Q: What are the two proteins, and how does the starting design sit?

A: The target is an antibiotic biosynthesis monooxygenase from Arcobacteraceae, possibly a single domain of it: MHIVLRKFKVEKGFLKKLSEKFLNDSDIQKADGFIKMEFFSNEKKVDFDTGILKIYWESKDSFSKWKKSPDHVEGHKDNKGLPKEVVDITIESYEFVAERIKG

The binder is a nanobody, numbered sequentially along its chain: QVQLVESGGGLVQPGGRLRLSCAASGFIRRIAEIQWYRQSPGTERELVAAILIGDGDTDYGDSVKGRFTISRDNAKTTVYLEMNSLKPEDTATYYCSADTSFAYYWGRGTQVTVSS

Predicted starting complex, target first:
């Protein structure tokens, strides 16, 4: 299981609008090997908020196939620009190793 | 917002080498991934290579695996495509793109022609 994390640093108060943008994307939820998408917030800092978009893929190949798809390549024809409220974005990928669930 | 400028294209013989560069400017800290695409007349754009800016993880199109290498500089403002063992079918306009999670930004492209 392949995990992709997008970490956002945003102006205070912007995380709700940011999460709505990603959770309304219908194309990715139809992609082969997409499992789920989760959004997390940390609003403890006084000058900015942090958000994490966590996307679960069955495999790295599933994520790669999505990136290569014509729908993904053409999906951003309406380029409204990068919101000024988004200060920084990083992306990292991980392989799932283990979990522990309440018994 | 984000501007991308490709360079390094040209005419090369089969089996030759080229190094393409993609210089990014503007809101570069908001770039999550940079990709190289290529397109020949009458075809759709196809992904050639991609690099995640945060951790440097890479991905390649099936037809270029083992021949092409994507990399970035330490400042993460320039991304390179090293193209080895070039074939006539690699002839295309090569485009750099930047994924900011909100929009893709595209360069104007650089021509690579592989011919005897």
């Amino acid at each position: 299981m392949h995990i992709v994390l997008r970490k956002f640093k945003v102006e205070k108060g912007f995380l709700k609008k940011l999460s709505e943008k990603f959770l309304n994307d219908s194309d990715i939820q139809k992609a082969d090997g997409f499992i789920k998408m989760e959004f997390f917030s940390n609003e403890k800092k006084v000058d900015f908020d942090t958000g994490i978009l966590k996307i679960y893929w069955e495999s790295k190949d599933s994520f790669s196939k999505w990136k290569k798809s014509p729908d993904h390549v053409e999906g951003h024809k309406d380029n409204k620009g990068l919101p000024k409220e988004v200060v920084d974005i990083t992306i990292e990928s991980y392989e799932f190793v283990a979990e522990r669930i309440k018994g | 917002q984000v501007q991308l400028v490709e360079s390094g294209g040209g005419l090369v013989q089969p089996g030759g080498r080229l190094r393409l560069s993609c210089a990014a400017s503007g809101f570069i800290r908001r770039i999550a991934e940079i990709q190289w695409y290529r397109q020949s007349p009458g075809t759709e754009r196809e992904l050639v290579a991609a690099i995640l800016i945060g951790d440097g993880d890479t991905d390649y199109g099936d037809s270029v695996k083992g021949r092409f290498t994507i990399s970035r500089d330490n400042a993460k403002t320039t991304v390179y495509l090293e193209m080895n063992s070039l074939k006539p079918e690699d002839t295309a306009t090569y485009y750099c793109s930047a994924d900011t999670s909100f929009a893709y930004y595209w360069g104007r492209g650089t021509q690579v022609t592989v011919s005897s």

All structures and binding effects here are computed, and none is measured. The binder's CDR1 and CDR2 follow the target strand from Ile89 to Ser93, while CDR3 reaches target Arg6 and a largely hydrophobic pocket around Phe8 and Leu18. CDR2 and the framework also meet a helical face bearing target Lys60, Lys67 and Lys68. Each design is compared with the template, the best one so far.

Q: Which way does predicted binding move with Ala32 to Phe in CDR1?

A: Downward. Alanine rests against target Ile91, and with phenylalanine the complex cannot be modelled reliably. The ring probably needs more room than this spot offers.

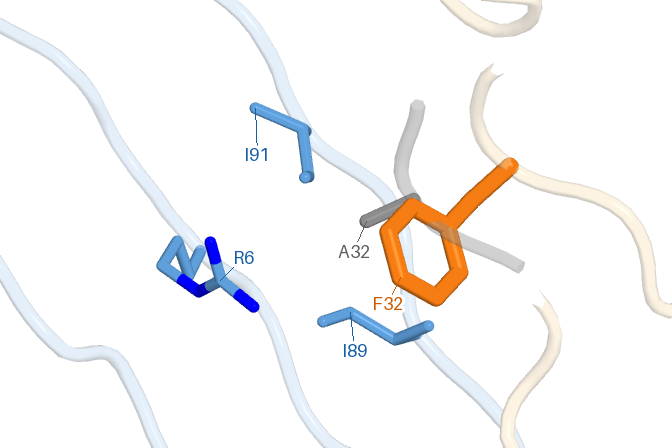
Ala32 to Phe near target Arg6, Ile89 and Ile91, with the old side chain gray, the new one orange and target residues blue. Throughout, dashed lines are the polar contacts of just the one model drawn; the text follows the consensus of the predictions, so the two can differ.

Q: Do Phe102 to Tyr and Ala103 to Ser, together in CDR3, strengthen binding?

A: No, predicted binding gets weaker. Phe102 fills the pocket lined by target Phe8, Leu18, Pro83 and Ile89, whereas Ala103 only grazes target Asn79. No dependable arrangement emerges for the pair, and this design cannot separate their effects.

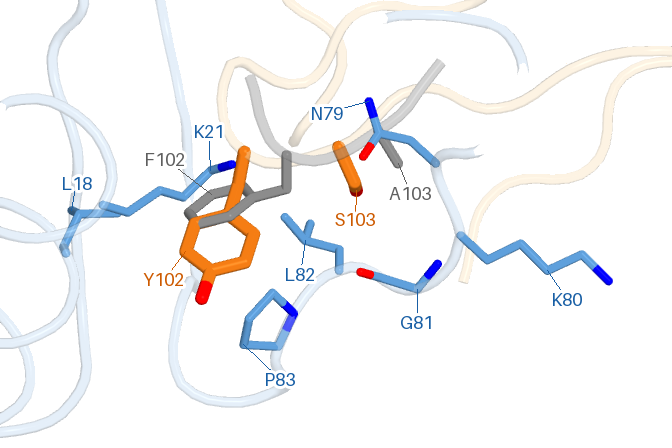
Phe102 to Tyr and Ala103 to Ser near target Leu18, Lys21, Asn79 and Pro83.

Q: Choose one label for Asp99 to Ile in CDR3: beneficial, detrimental or neutral.

A: Detrimental, by prediction. Aspartate forms a salt bridge with target Arg6, which isoleucine cannot do. The binder's placement becomes uncertain, plausibly because that arginine loses its partner.

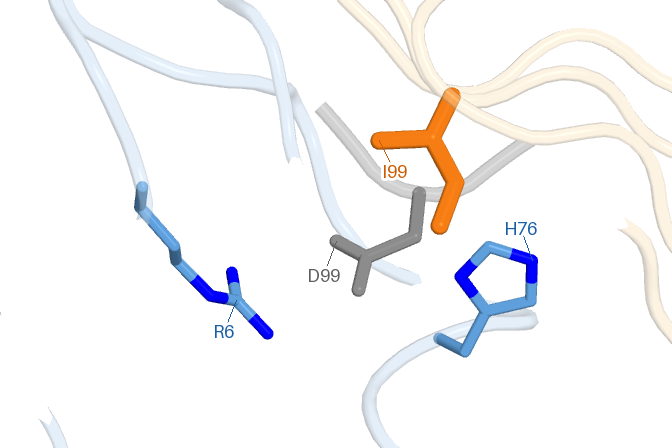
Asp99 to Ile near target Arg6 and His76.

Q: Does Arg29 to Val with Asp59 to Glu improve binding, or is it a liability?

A: It's a predicted liability. In CDR1, Arg29 has a backbone-to-backbone hydrogen bond with target Ile89. In CDR2, Asp59 hydrogen-bonds to target Ser64 and pairs with Lys67. Glutamate's extra length might upset that fit, but the new model is unreliable and either mutation could be responsible.

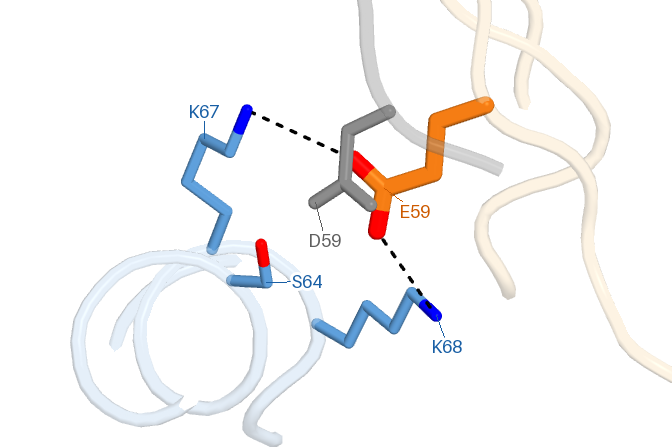
Asp59 to Glu near target Ser64, Lys67 and Lys68.

Q: Does Phe102 to Tyr alone compromise binding relative to the template?

A: Yes, it is predicted to, and the binder again finds no convincing position. Tyrosine adds only a hydroxyl, which likely crowds the hydrophobic pocket or is buried without a partner. This mutation could account for the earlier paired loss by itself.

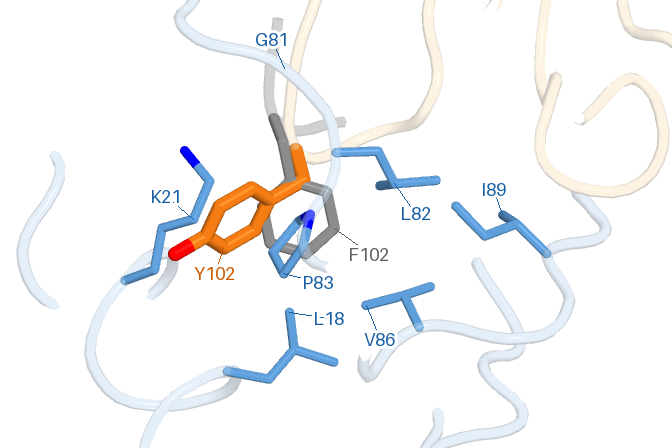
Phe102 to Tyr among target Leu18, Lys21, Pro83, Val86 and Ile89.

Q: Tell me whether Leu52 to Gln in CDR2 affects binding.

A: It seems to: predicted binding improves. Glutamine keeps leucine's contact with target Ile91 and adds a hydrogen bond to target Ser93, while binder Asp57 gives up its bond to that serine. A polar tip on a flexible stem appears to suit these mixed neighbours. This design becomes the template.

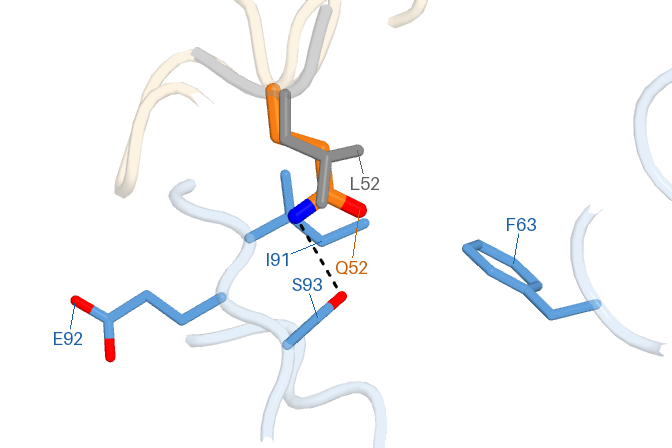
Leu52 to Gln near target Phe63, Ile91 and Ser93.

Q: Where does predicted binding go with Tyr105 to Phe in CDR3?

A: Nowhere; it stays about flat. In this template, tyrosine only brushes target Asn79, Gly81 and Leu82. Phenylalanine settles against Leu82 without a clear gain, so the hydroxyl looks dispensable. Tyr105 stays.

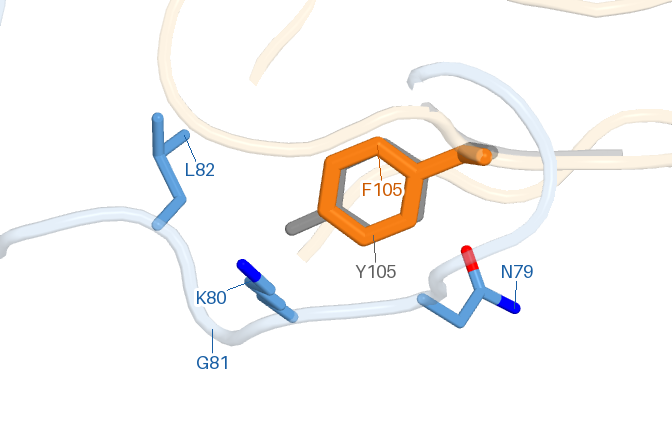
Tyr105 to Phe near target Asn79, Gly81 and Leu82.

Q: Does Asp55 to Gly in CDR2 strengthen binding?

A: No, modelled binding stays about the same. Aspartate lies against target Glu92 and hydrogen-bonds to the Ser93 backbone. Glycine instead bonds backbone to backbone with target Ile91, and binder Gln52 picks up the Ser93 backbone. These may offset the losses, which include a salt bridge from binder Asp59 to target Lys68. Asp55 stays.

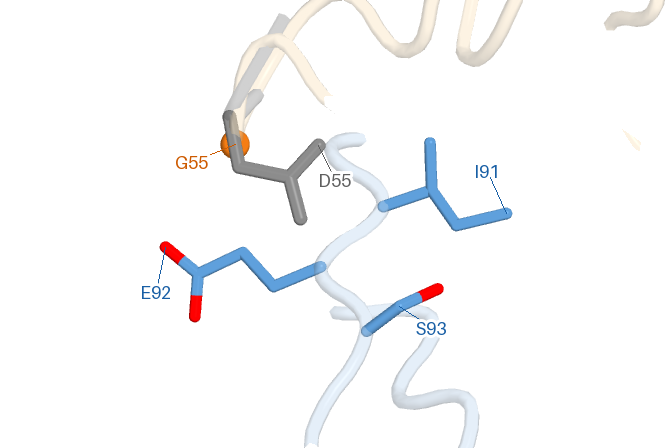
Asp55 to Gly beside target Ile91, Glu92 and Ser93.

Q: Is Ala103 to Ser on its own beneficial, detrimental or neutral?

A: Neutral, as computed. Alanine touches target Gly81, while serine only skims that loop. Binder Tyr104 gains a hydrogen bond to target His72, but binder Tyr37 loses one to His76, and the Asp59 bridge to target Lys68 goes. The template is unchanged.

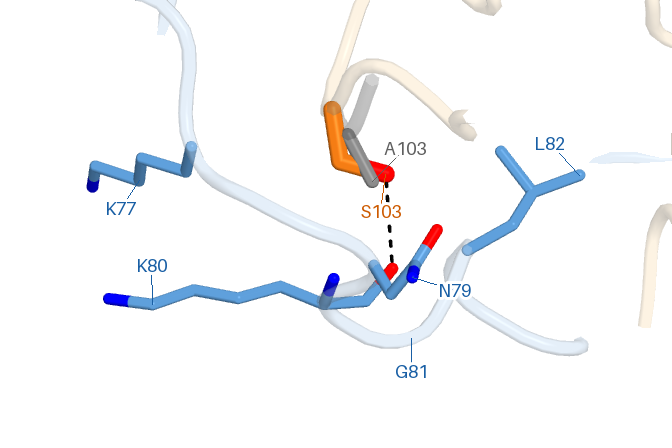
Ala103 to Ser near target Lys80, Gly81 and Leu82.

Q: Is Gln52 to Asn an improvement or a liability?

A: A large predicted liability, with no trustworthy complex. Asparagine keeps the amide but is one carbon shorter. It probably cannot span target Ile91 and Ser93 as glutamine does, and it lacks leucine's hydrophobic surface to fall back on.

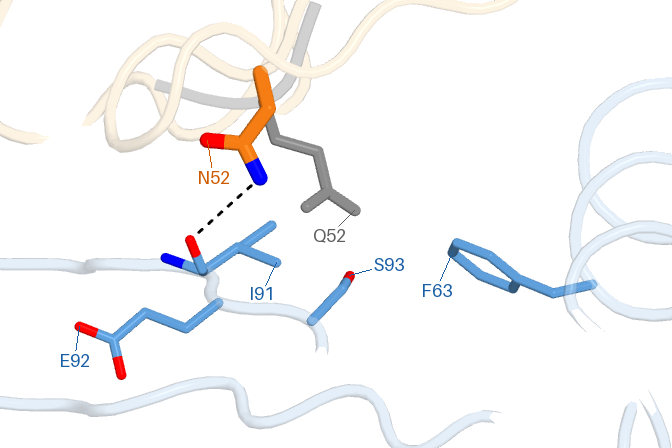
Gln52 to Asn near target Phe63, Ile91 and Ser93.

Q: Does Ala103 to Arg compromise binding?

A: No, it roughly matches the template in the predictions. Arginine keeps the contact with target Gly81 and adds Asn79, while the binder's tyrosines trade histidine bonds as they do with serine. Tolerance of so large a residue suggests open space here. Ala103 stays.

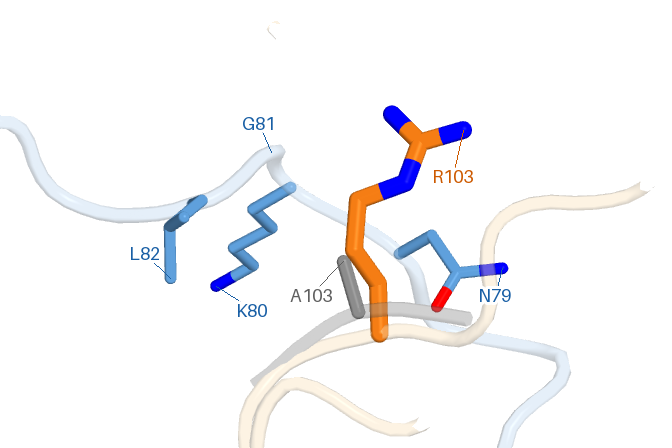
Ala103 to Arg near target Asn79 and Gly81.

Q: Tell me whether Arg30 to Trp in CDR1 affects binding.

A: It seems to: predicted binding weakens. Like arginine, tryptophan touches target Leu82 and Val86 and hydrogen-bonds to the Val86 backbone, and it also engages Val87. However, binder Arg29 leaves target Asp88, and Asp59 loses its bridge to target Lys68. The bulk may shift the binder, though the contacts don't clearly explain the drop.

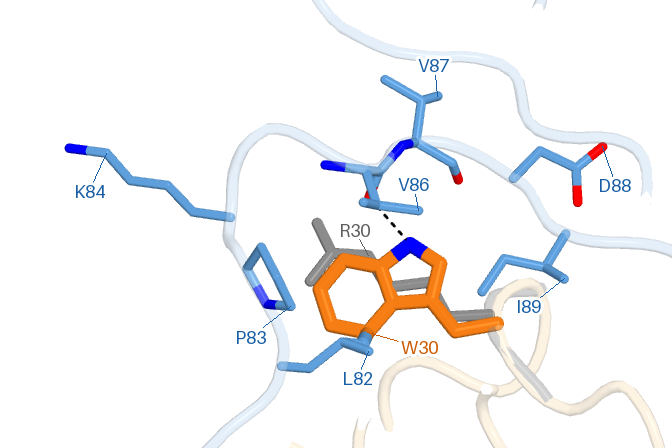
Arg30 to Trp near target Leu82, Val86, Val87 and Asp88.

Q: In which direction does Tyr104 to Met in CDR3 move predicted binding?

A: Neither; it holds about level. Both side chains lean on target His76, so a ring seems unnecessary. Binder Tyr37 loses its bond to His76, and binder Asp59 and Asp62 their bridges to target Lys68, at little apparent cost. Tyr104 stays.

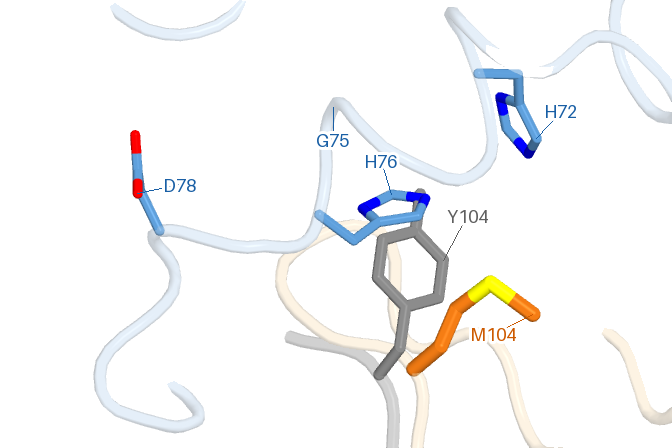
Tyr104 to Met near target His72 and His76.

Q: Does Asp55 to Thr strengthen binding?

A: No, it is predicted to weaken it, and the model is too uncertain to show what replaces aspartate's contacts with target Glu92 and Ser93. Since glycine is tolerated, losing the charge is an unlikely explanation. Threonine's branched side chain may instead strain the loop.

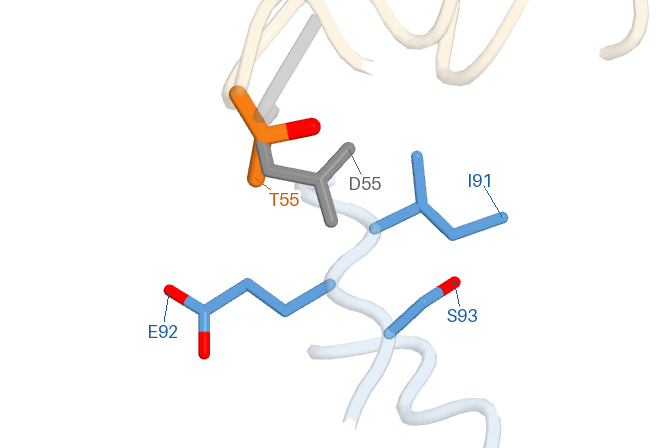
Asp55 to Thr beside target Ile91, Glu92 and Ser93.

Q: Which label fits Arg30 to Ala: beneficial, detrimental or neutral?

A: Beneficial, by prediction. Alanine gives up the hydrogen bond to target Val86 but nestles against Leu82 and Ile89. Binder Arg29 leaves target Asp88, while binder Phe27 now lies on target Leu82, Val86 and Val87. A small residue seems to let that ring reach the hydrophobic patch, which would also fit tryptophan's result. This is the new template.

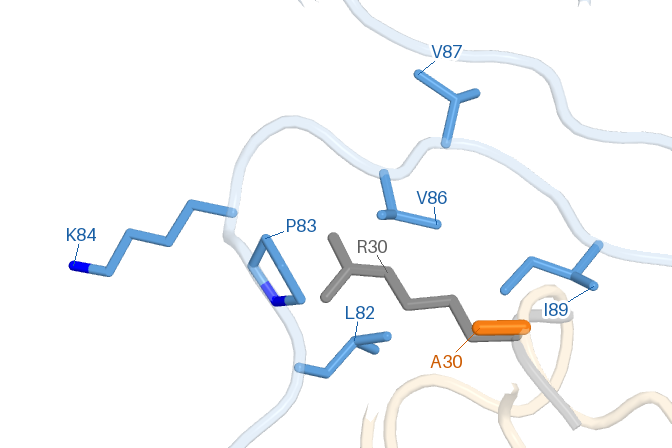
Arg30 to Ala near target Leu82, Val86, Val87 and Ile89.

Q: Does Ala32 to Gly improve binding, or is it a liability?

A: It improves predicted binding, and the template takes it on. Alanine presses on target Ile91, whereas glycine hardly meets Ile89 or Ile91. No added bond explains the gain. Together with the phenylalanine result, it suggests that space is tight, though backbone flexibility could also help.

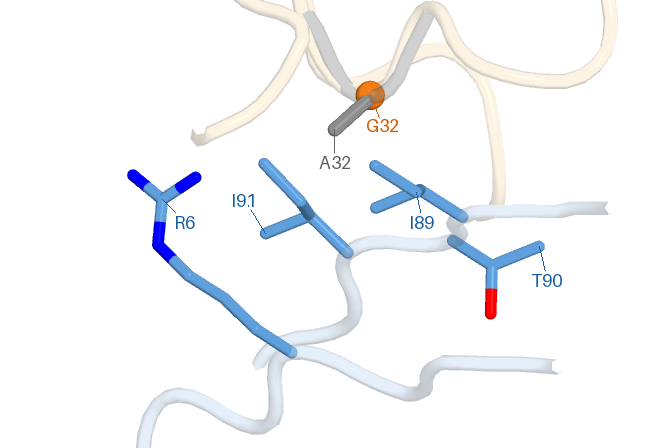
Ala32 to Gly near target Ile89, Thr90 and Ile91.

Q: Does Ala103 to Ser compromise binding on this template?

A: No, the prediction is about even. Serine now touches target Asn79 as well as Gly81 and hydrogen-bonds to the backbone of Lys80 and Gly81, while binder Tyr104 bonds to target His76. Such bonds may merely replace ones to water. Ala103 stays.

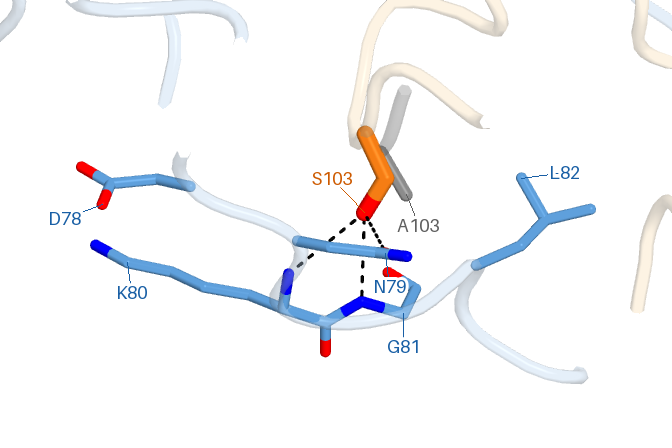
Ala103 to Ser near target Asn79, Lys80 and Gly81.

Q: Tell me whether Ile28 to Val with Gly54 to Ala affects binding.

A: It seems to: predicted binding improves. In CDR1, neither residue at position 28 keeps steady contact with the target. In CDR2, Gly54 just brushes target Ile91, whereas alanine rests on Glu92. Binder Ser101 also gains contact with target Ile89. The added methyl may help, but neither mutation is isolated. Both enter the template.

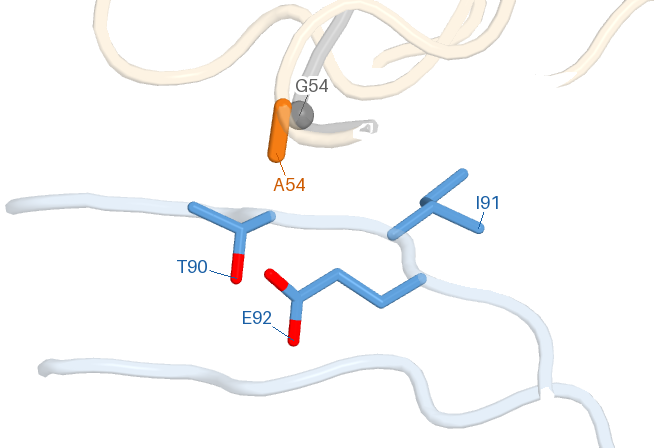
Gly54 to Ala near target Thr90, Ile91 and Glu92.

Q: Which design is best overall?

A: That last one, with Ile28 to Val, Arg30 to Ala, Ala32 to Gly, Leu52 to Gln and Gly54 to Ala. Its interface is modelled confidently, and it is predicted to bind far better than the start.

Its sequence is: QVQLVESGGGLVQPGGRLRLSCAASGFVRAIGEIQWYRQSPGTERELVAAIQIADGDTDYGDSVKGRFTISRDNAKTTVYLEMNSLKPEDTATYYCSADTSFAYYWGRGTQVTVSS

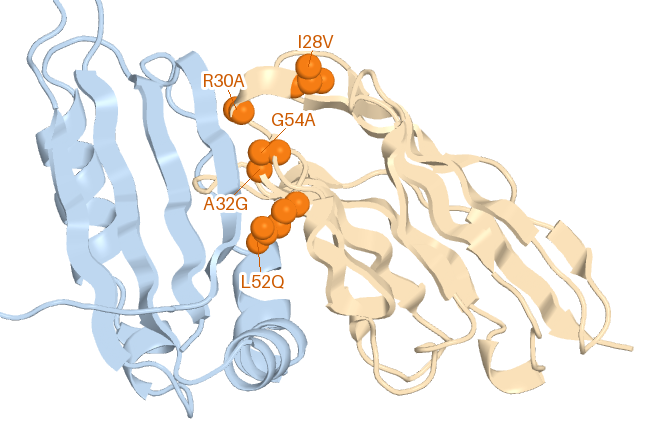
The final complex, with the target pale blue, the binder pale orange and side chains that differ from the start as orange spheres.

Q: What does this target want from a binder?

A: The predictions favor phenylalanine at binder position 102 for the hydrophobic pocket, and aspartate at 99 opposite target Arg6. Along the target strand, they favor small residues at 30 and 32, with Phe27 covering the patch around target Val86, and glutamine at 52 to reach both Ile91 and Ser93. Binder Glu33, Asp57, Asp59 and Asp62 complement the target's helical lysines in the final model, though none is tested alone.

Binder positions 103 to 105 tolerate the substitutions tried, and extra hydrogen bonds there bring no clear predicted gain. The predictions disfavor bulky rings at 30 or 32, a hydroxyl on the ring at 102, isoleucine at 99, threonine at 55 and, most strongly, a shorter amide at 52.